User: My target is a response regulator from Algoriphagus.

Target sequence: MLPKKIIAIDDDPICILITKKLLEKSGLIGEGVSFKSFNSPREGLTHLINELSFSKGEVILILDINMPELSGFDILNEIKSEFTDNLHVFMLTSSISMAHREMANEYKLIKGYFNKPLNKESIEILKTYLSK

Starting nanobody, numbered sequentially: QVQLQESGGGLVQAGGSLRLSCAASGIFSDIELIAWYRQTPGKQRERIAIILRSRLPAYVDSVKGRFTISRDDAKNTMYLQMNSLIPEDTAVYYCNLHEIVGGTKVEFWGRGTQVTVSS

Here is the predicted structure of the unmutated complex.
Amino acid sequence: MLPKKIIAIDDDPICILITKKLLEKSGLIGEGVSFKSFNSPREGLTHLINELSFSKGEVILILDINMPELSGFDILNEIKSEFTDNLHVFMLTSSISMAHREMANEYKLIKGYFNKPLNKESIEILKTYLSK
Amino acid sequence: QVQLQESGGGLVQAGGSLRLSCAASGIFSDIELIAWYRQTPGKQRERIAIILRSRLPAYVDSVKGRFTISRDDAKNTMYLQMNSLIPEDTAVYYCNLHEIVGGTKVEFWGRGTQVTVSS
Repeated sequence: MLPKKIIAIDDDPICILITKKLLEKSGLIGEGVSFKSFNSPREGLTHLINELSFSKGEVILILDINMPELSGFDILNEIKSEFTDNLHVFMLTSSISMAHREMANEYKLIKGYFNKPLNKESIEILKTYLSK
Repeated sequence: QVQLQESGGGLVQAGGSLRLSCAASGIFSDIELIAWYRQTPGKQRERIAIILRSRLPAYVDSVKGRFTISRDDAKNTMYLQMNSLIPEDTAVYYCNLHEIVGGTKVEFWGRGTQVTVSS
């Protein structure tokens, strides 16, 4: 059984806690699916690159857009040319923006663009990328 | 065409250090990623360290804290500093370079250099 991982990068620790609790309640974390989170964008990026470079399995990245020092798009620009085969990205933001939606459409690895917090519909979409 | 040449391998006692070099020659346009791999007999080649164009490095857990990858663009040379070596580090080490040409990734490999760590 190939391991599957959900990685969340969000500078707000409350948003991370809420995301984790919603994923746990929905049964997405536990049996063959691990969860790891980072409130430092740089630490999150470092871990993400390690995971994509050295581990096998599917990775779901739940990624905040507006973060200090490194935006969610800055993180994606570091990885988009090298690490695409088993990575699925979901942008999660407190404020939907037409400009950010247009930017997100330029990235093939972005599979969803959602408001915080995750709702039932977005969780069902996440399930489709974990059910292999 | 880019050609890669590794050097700096050899025999070292456990606890020792080695510095591997990978000299790149030829015409290249845009280096996206540089990596070091190693291979022990009977096993698949494994990637152990990478460094991106942004200079962000990443390491497999077995070498983290002991090995450091770096690049010197002025000399077209990449390095792997290997400290606190253990016998399990014995392998052939390969450098690997990814270049983007016209939006397409092109990959180059060196011929490898042997590192032997004696107990």

Advisor: Every structure and effect on binding described here comes from computation rather than experiment.

User: Where does L33I+L52M+Y59K, spanning the binder's CDR1 and CDR2, stand relative to the starting baseline?

Advisor: The start has no reliable pose, so the old residues have no known partners. The mutant is predicted to fall behind. Its placement is also uncertain, and no single swap can be blamed.

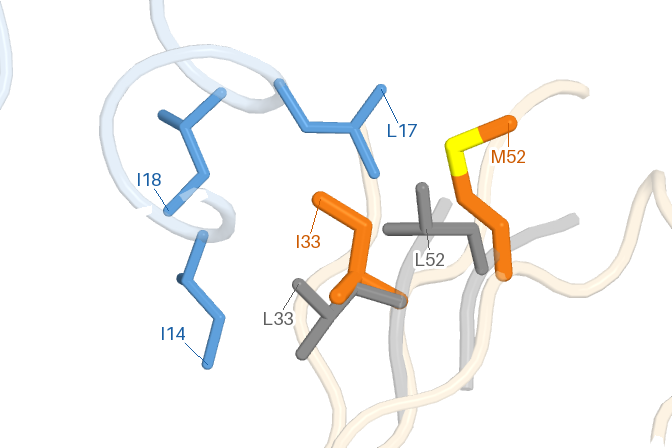
L52M and L33I near target I14, L17 and I18, with the old binder overlaid on the new pose, old side chains gray, new ones orange and target residues blue. The close-ups each come from a single predicted structure, whose polar contacts are dashed; the description keeps to bonds found in a majority of the models.

User: I'm planning K105H in CDR3, where the lysine's contacts are likewise unknown. What happens to binding?

Advisor: Predicted binding decreases. Histidine is shorter and usually uncharged, but without a dependable pose I can't tie that to the result.

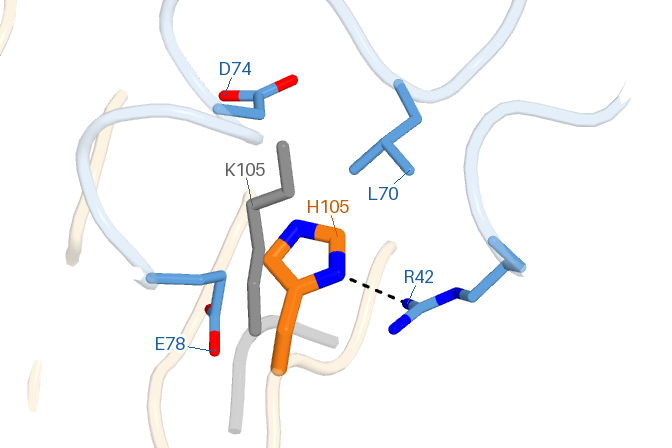
K105H near target R42, L70, D74 and E78, with the old binder overlaid on the new pose.

User: Is I50L+L56I+Y59E, all in CDR2 of the still unplaced binder, going to bind worse?

Advisor: Yes, worse, by prediction. It reshapes two hydrophobic side chains and trades an aromatic ring for an acid, but no trustworthy pose shows which matters. The start remains the baseline.

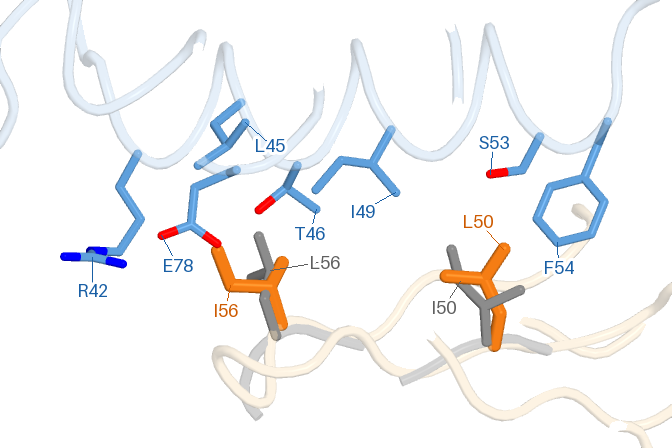
L56I and I50L with target R42, L45, T46, I49, S53, F54 and E78.

User: Give me a call on R53K, at a CDR2 arginine with no established partner: keep, cut, or indifferent?

Advisor: Keep; modelled binding improves, and this becomes the baseline. The binder now has a pose worth reading. Its K53 retains the positive charge but makes no consistent target contact, so contacts don't explain the gain.

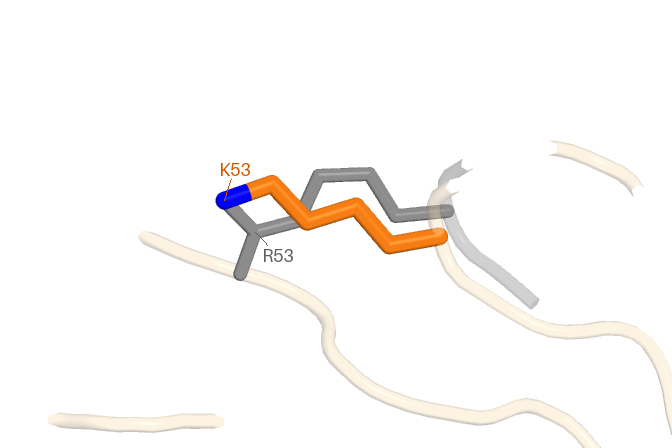
R53K, with no target residue close enough to draw.

User: Next door, binder S54 hydrogen-bonds to target E78. Is S54G enhancing, neutral, or detrimental?

Advisor: Strongly detrimental in the prediction, and the binder no longer settles convincingly. Glycine has no hydroxyl to offer the carboxylate and loosens the backbone, so the serine probably helps anchor CDR2.

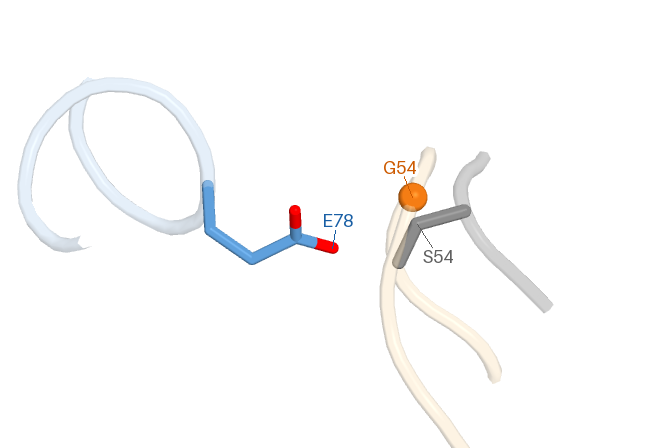
S54G beside target E78, with the mutant overlaid on the earlier pose.

User: In CDR1, binder E32 hydrogen-bonds to target S81. Should I expect E32N to leave binding intact, or change it?

Advisor: Expect a change for the better. Binder N32 hydrogen-bonds to target E82 and rests against it. A neutral amide likely suits this acidic stretch better than another negative charge. The baseline now carries R53K+E32N.

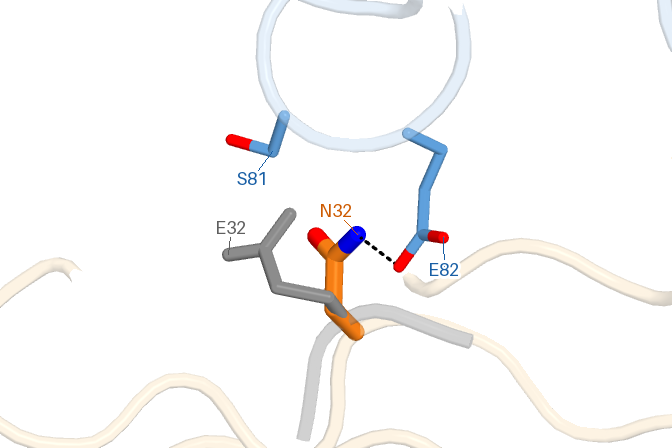
E32N with target S81 and E82.

User: Binder H98, in CDR3, also hydrogen-bonds to target E82 and lies against it. Where does H98K stand?

Advisor: Behind the baseline, as modelled. Despite its charge, the lysine finds no stable partner. Binder L33 gains contact with target F83, but binder L52 leaves target I49, and binder K105 loses its salt bridge to target E82. In this setting, the histidine may help hold those contacts in place.

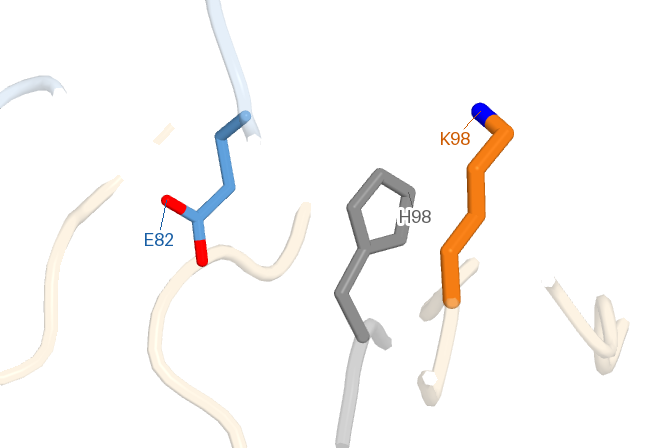
H98K beside target E82.

User: Binder I50 only grazes target I49, S53, F54 and F83. What happens with I50V?

Advisor: Predicted binding stays about the same, so the baseline stands. The valine nestles against target S53. Both side chains are branched and hydrophobic, and the extra carbon apparently adds little.

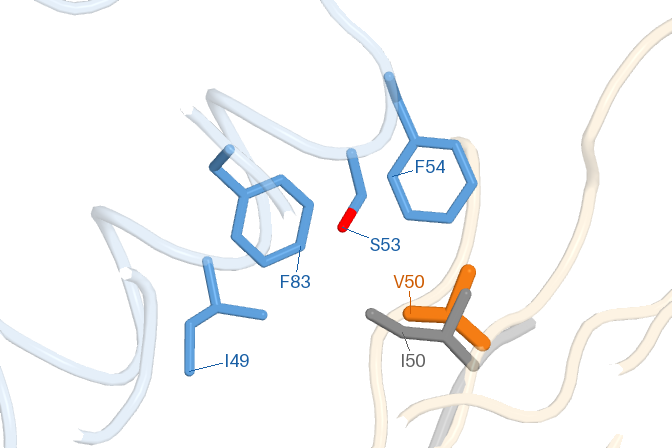
I50V with target I49, S53, F54 and F83.

User: Binder A58, in CDR2, just brushes target I49, N50 and F54. Is A58V going to bind worse?

Advisor: Yes, far worse, the prediction says. Valine presses against all three, while binder L56 loses its contact with target I49. The likely problem is crowding: a branched side chain in a tight spot may push the neighboring loop off the helix.

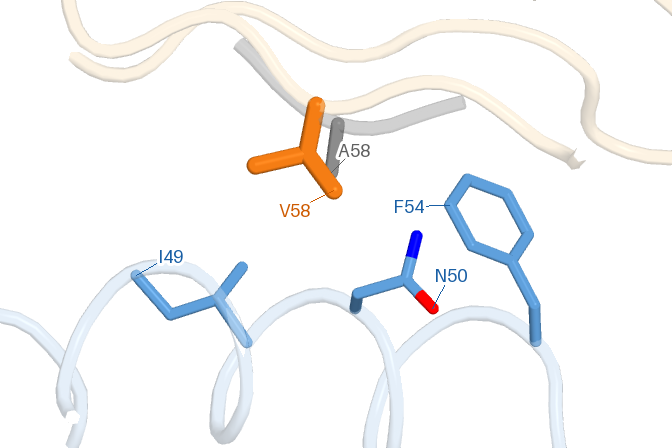
A58V with target I49, N50 and F54.

User: Binder L56 sits against target L45 and I49. In CDR3, I100 skims target S81 and T104 has no regular partner. Keep or cut L56I+I100N+T104I?

Advisor: Indifferent; computed binding is roughly flat, and the swaps aren't carried forward. Binder I56 meets target I49 and E78, binder I50 gains target S53, and neither new CDR3 residue holds a contact. The swaps may each be mild, or they may offset one another.

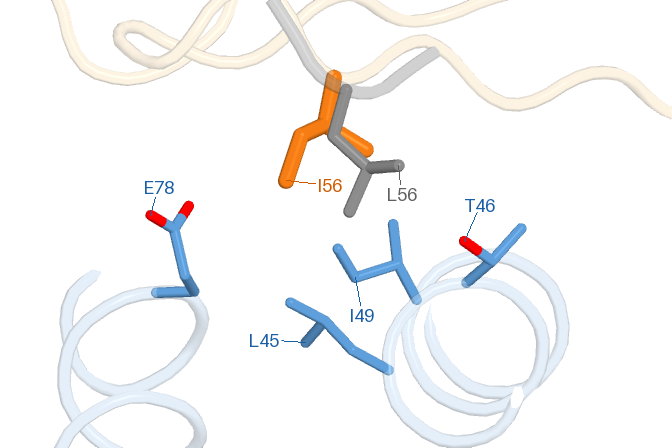
L56I with target L45, T46, I49 and E78.

User: Binder L52 rests on target I49, Y59 hydrogen-bonds through its backbone to target N50, and H98 engages target E82. How would you classify L52S+Y59F+H98Y?

Advisor: Predicted to be highly detrimental, with no credible pose left. Serine gives up hydrophobic surface and tyrosine adds bulk beside target E82. Either could hurt, whereas phenylalanine could in principle keep a backbone bond. This mutant can't separate them.

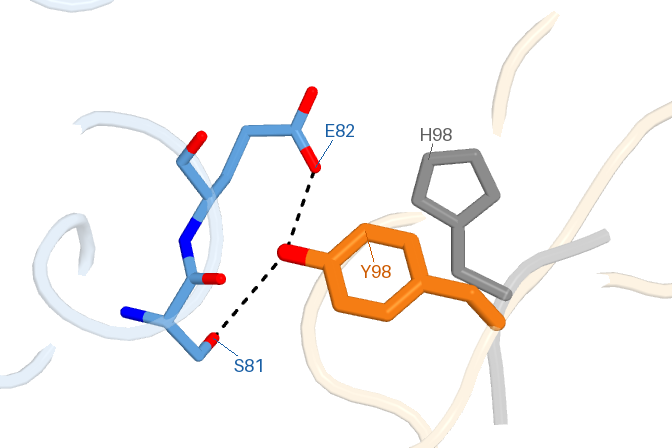
H98Y with target S81 and E82.

User: Binder I50 lightly touches the area around target I49, L52 leans on that residue, and L56 covers it and target L45. Does I50M+L52V+L56S leave binding intact?

Advisor: It changes predicted binding much for the worse, and the placement becomes unreliable. Shortening one leucine and making the other polar plausibly strips the cover from the target's hydrophobic patch, though the methionine may contribute too.

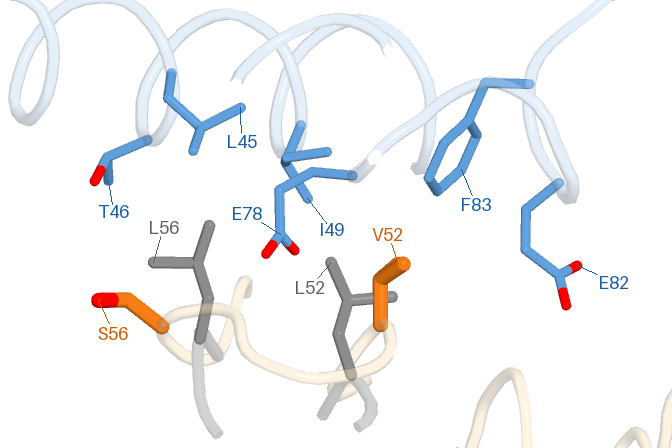
L52V and L56S near target L45, T46, I49, E78, E82 and F83, with the mutant overlaid on the earlier pose.

User: Where does L56I+A58G+H98K stand? Binder L56 contacts target L45 and I49, A58 grazes target I49, N50 and F54, and H98 bonds to target E82.

Advisor: Ahead in the prediction, making it the new baseline. Binder I56 lies against target R42, L45 and T46, G58 skims target N50 and F54, and K98 meets target S81. Binder N32 leaves target E82 to rest on E78 and hydrogen-bond to the backbone of N77. Binder L33 gains target I49, while binder K105 loses its salt bridge.

Glycine may give the loop room to reseat, which would fit valine's poor showing there. But H98K alone fares worse and A58G is never isolated, so the credit belongs to the combination.

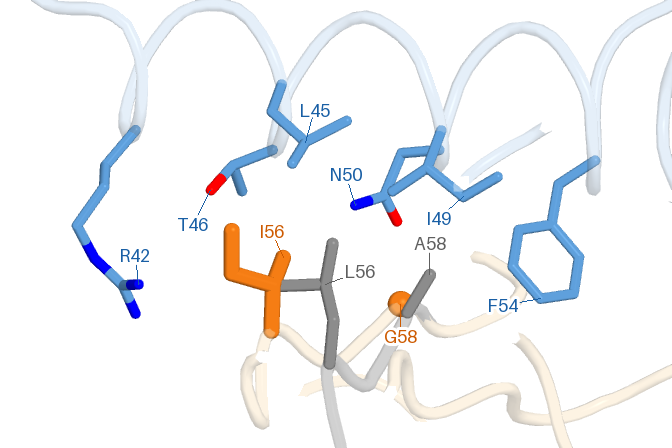
L56I and A58G with target R42, L45, T46, I49, N50 and F54.

User: Now binder L52 touches target L45 and I49, Y59 keeps its backbone bond to target N50, and K98 contacts target S81. What happens with L52Y+Y59N+K98R?

Advisor: Predicted binding drops sharply, despite many new contacts. Binder Y52 spreads over target I49, E78, E82 and F83 and hydrogen-bonds to the E78 backbone, as does binder K53. Binder N59 retains the bond to target N50, and binder R98 and R55 form salt bridges with target E82 and E78, respectively.

However, binder N32 abandons target N77 and E78 for E82, and binder L33 loses target I49. The bulkier residues may force a poorer overall fit, but the contacts don't identify a cause.

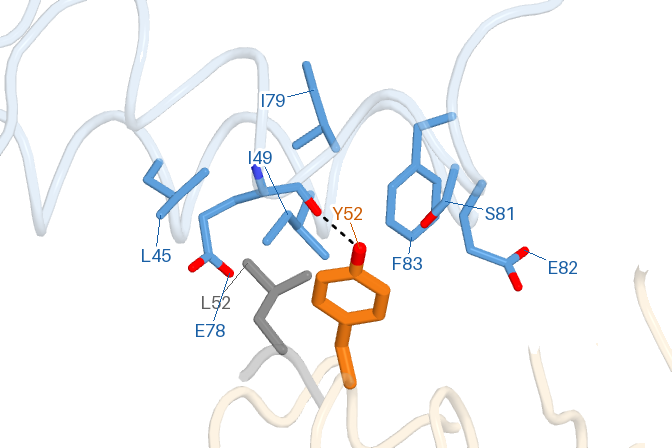
L52Y with target L45, I49, E78, I79, S81, E82 and F83.

User: Binder S54 hydrogen-bonds to target E78 through both backbone and side chain. Is S54D going to bind worse?

Advisor: Yes, it is predicted to be much worse, with no dependable pose. Aspartate replaces a hydrogen-bond donor with a negative charge facing another, probably causing repulsion. Together with the glycine result, this suggests the hydroxyl matters.

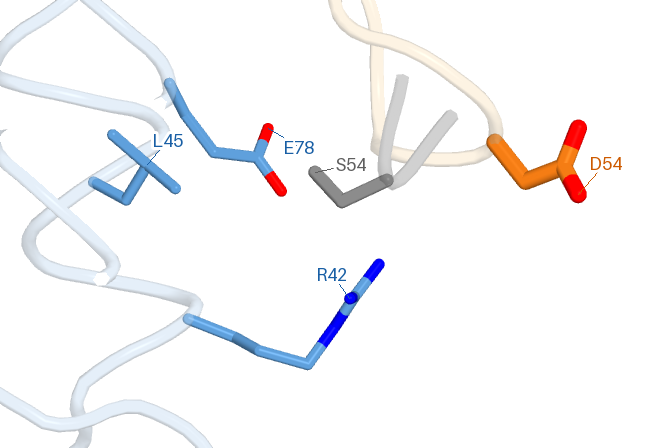
S54D near target R42, L45 and E78, with the mutant overlaid on the earlier pose.

User: Keep or cut S54D+Y59H+I100F? Binder S54 holds target E78, Y59's backbone bonds to target N50, and I100 rests on target K80.

Advisor: Cut; modelled binding worsens greatly, and the pose is again uncertain. S54D does that on its own, so this says little about the other two swaps beyond their failure to rescue it.

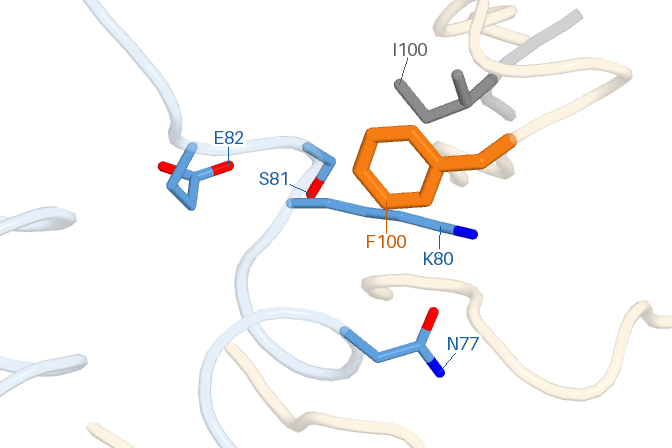
I100F near target N77, K80, S81 and E82, with the mutant overlaid on the earlier pose.

User: Which design comes out best overall?

Advisor: The one carrying E32N+R53K+L56I+A58G+H98K. It is predicted to bind far better than the start, with moderate confidence in its interface.

Final sequence: QVQLQESGGGLVQAGGSLRLSCAASGIFSDINLIAWYRQTPGKQRERIAIILKSRIPGYVDSVKGRFTISRDDAKNTMYLQMNSLIPEDTAVYYCNLKEIVGGTKVEFWGRGTQVTVSS

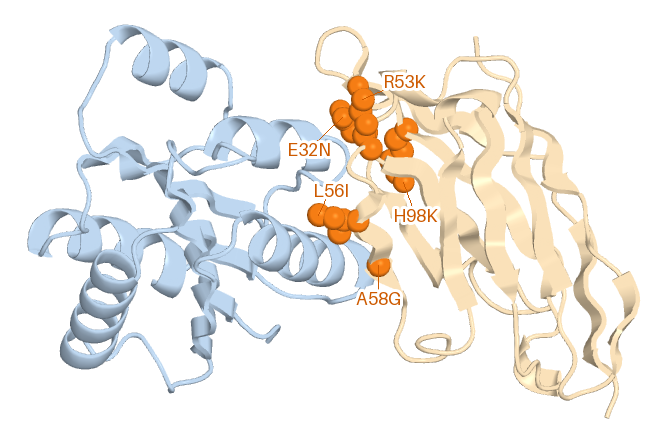
The whole final complex, with the target pale blue, the binder pale orange and side chains that differ from the start as orange spheres.

User: What does this target want from a binder?

Advisor: The predictions favor aliphatic side chains at binder positions 33, 50, 52 and 56, covering the target helix from R42 to F54, especially L45 and I49. They favor a small residue at binder 58, between the backbone hydrogen bonds that P57 and Y59 make to target N50. From the framework, binder R47 and V60 contact target F54, and R47 forms a salt bridge with target E82, though neither is varied here.

Around target E78, they favor neutral hydrogen-bonding groups: serine at binder 54 and asparagine at 32. Binder K98, I100 and K105 rest on the target's K80 and S81, with K98 supported only alongside its companion swaps. Lysine is preferred to arginine at binder 53, for no visible reason.

The predictions argue against glycine or aspartate at binder 54, valine at 58 and, less certainly because those swaps come in groups, replacing L52 or making position 56 polar. Extra contacts and salt bridges don't by themselves bring better predicted binding.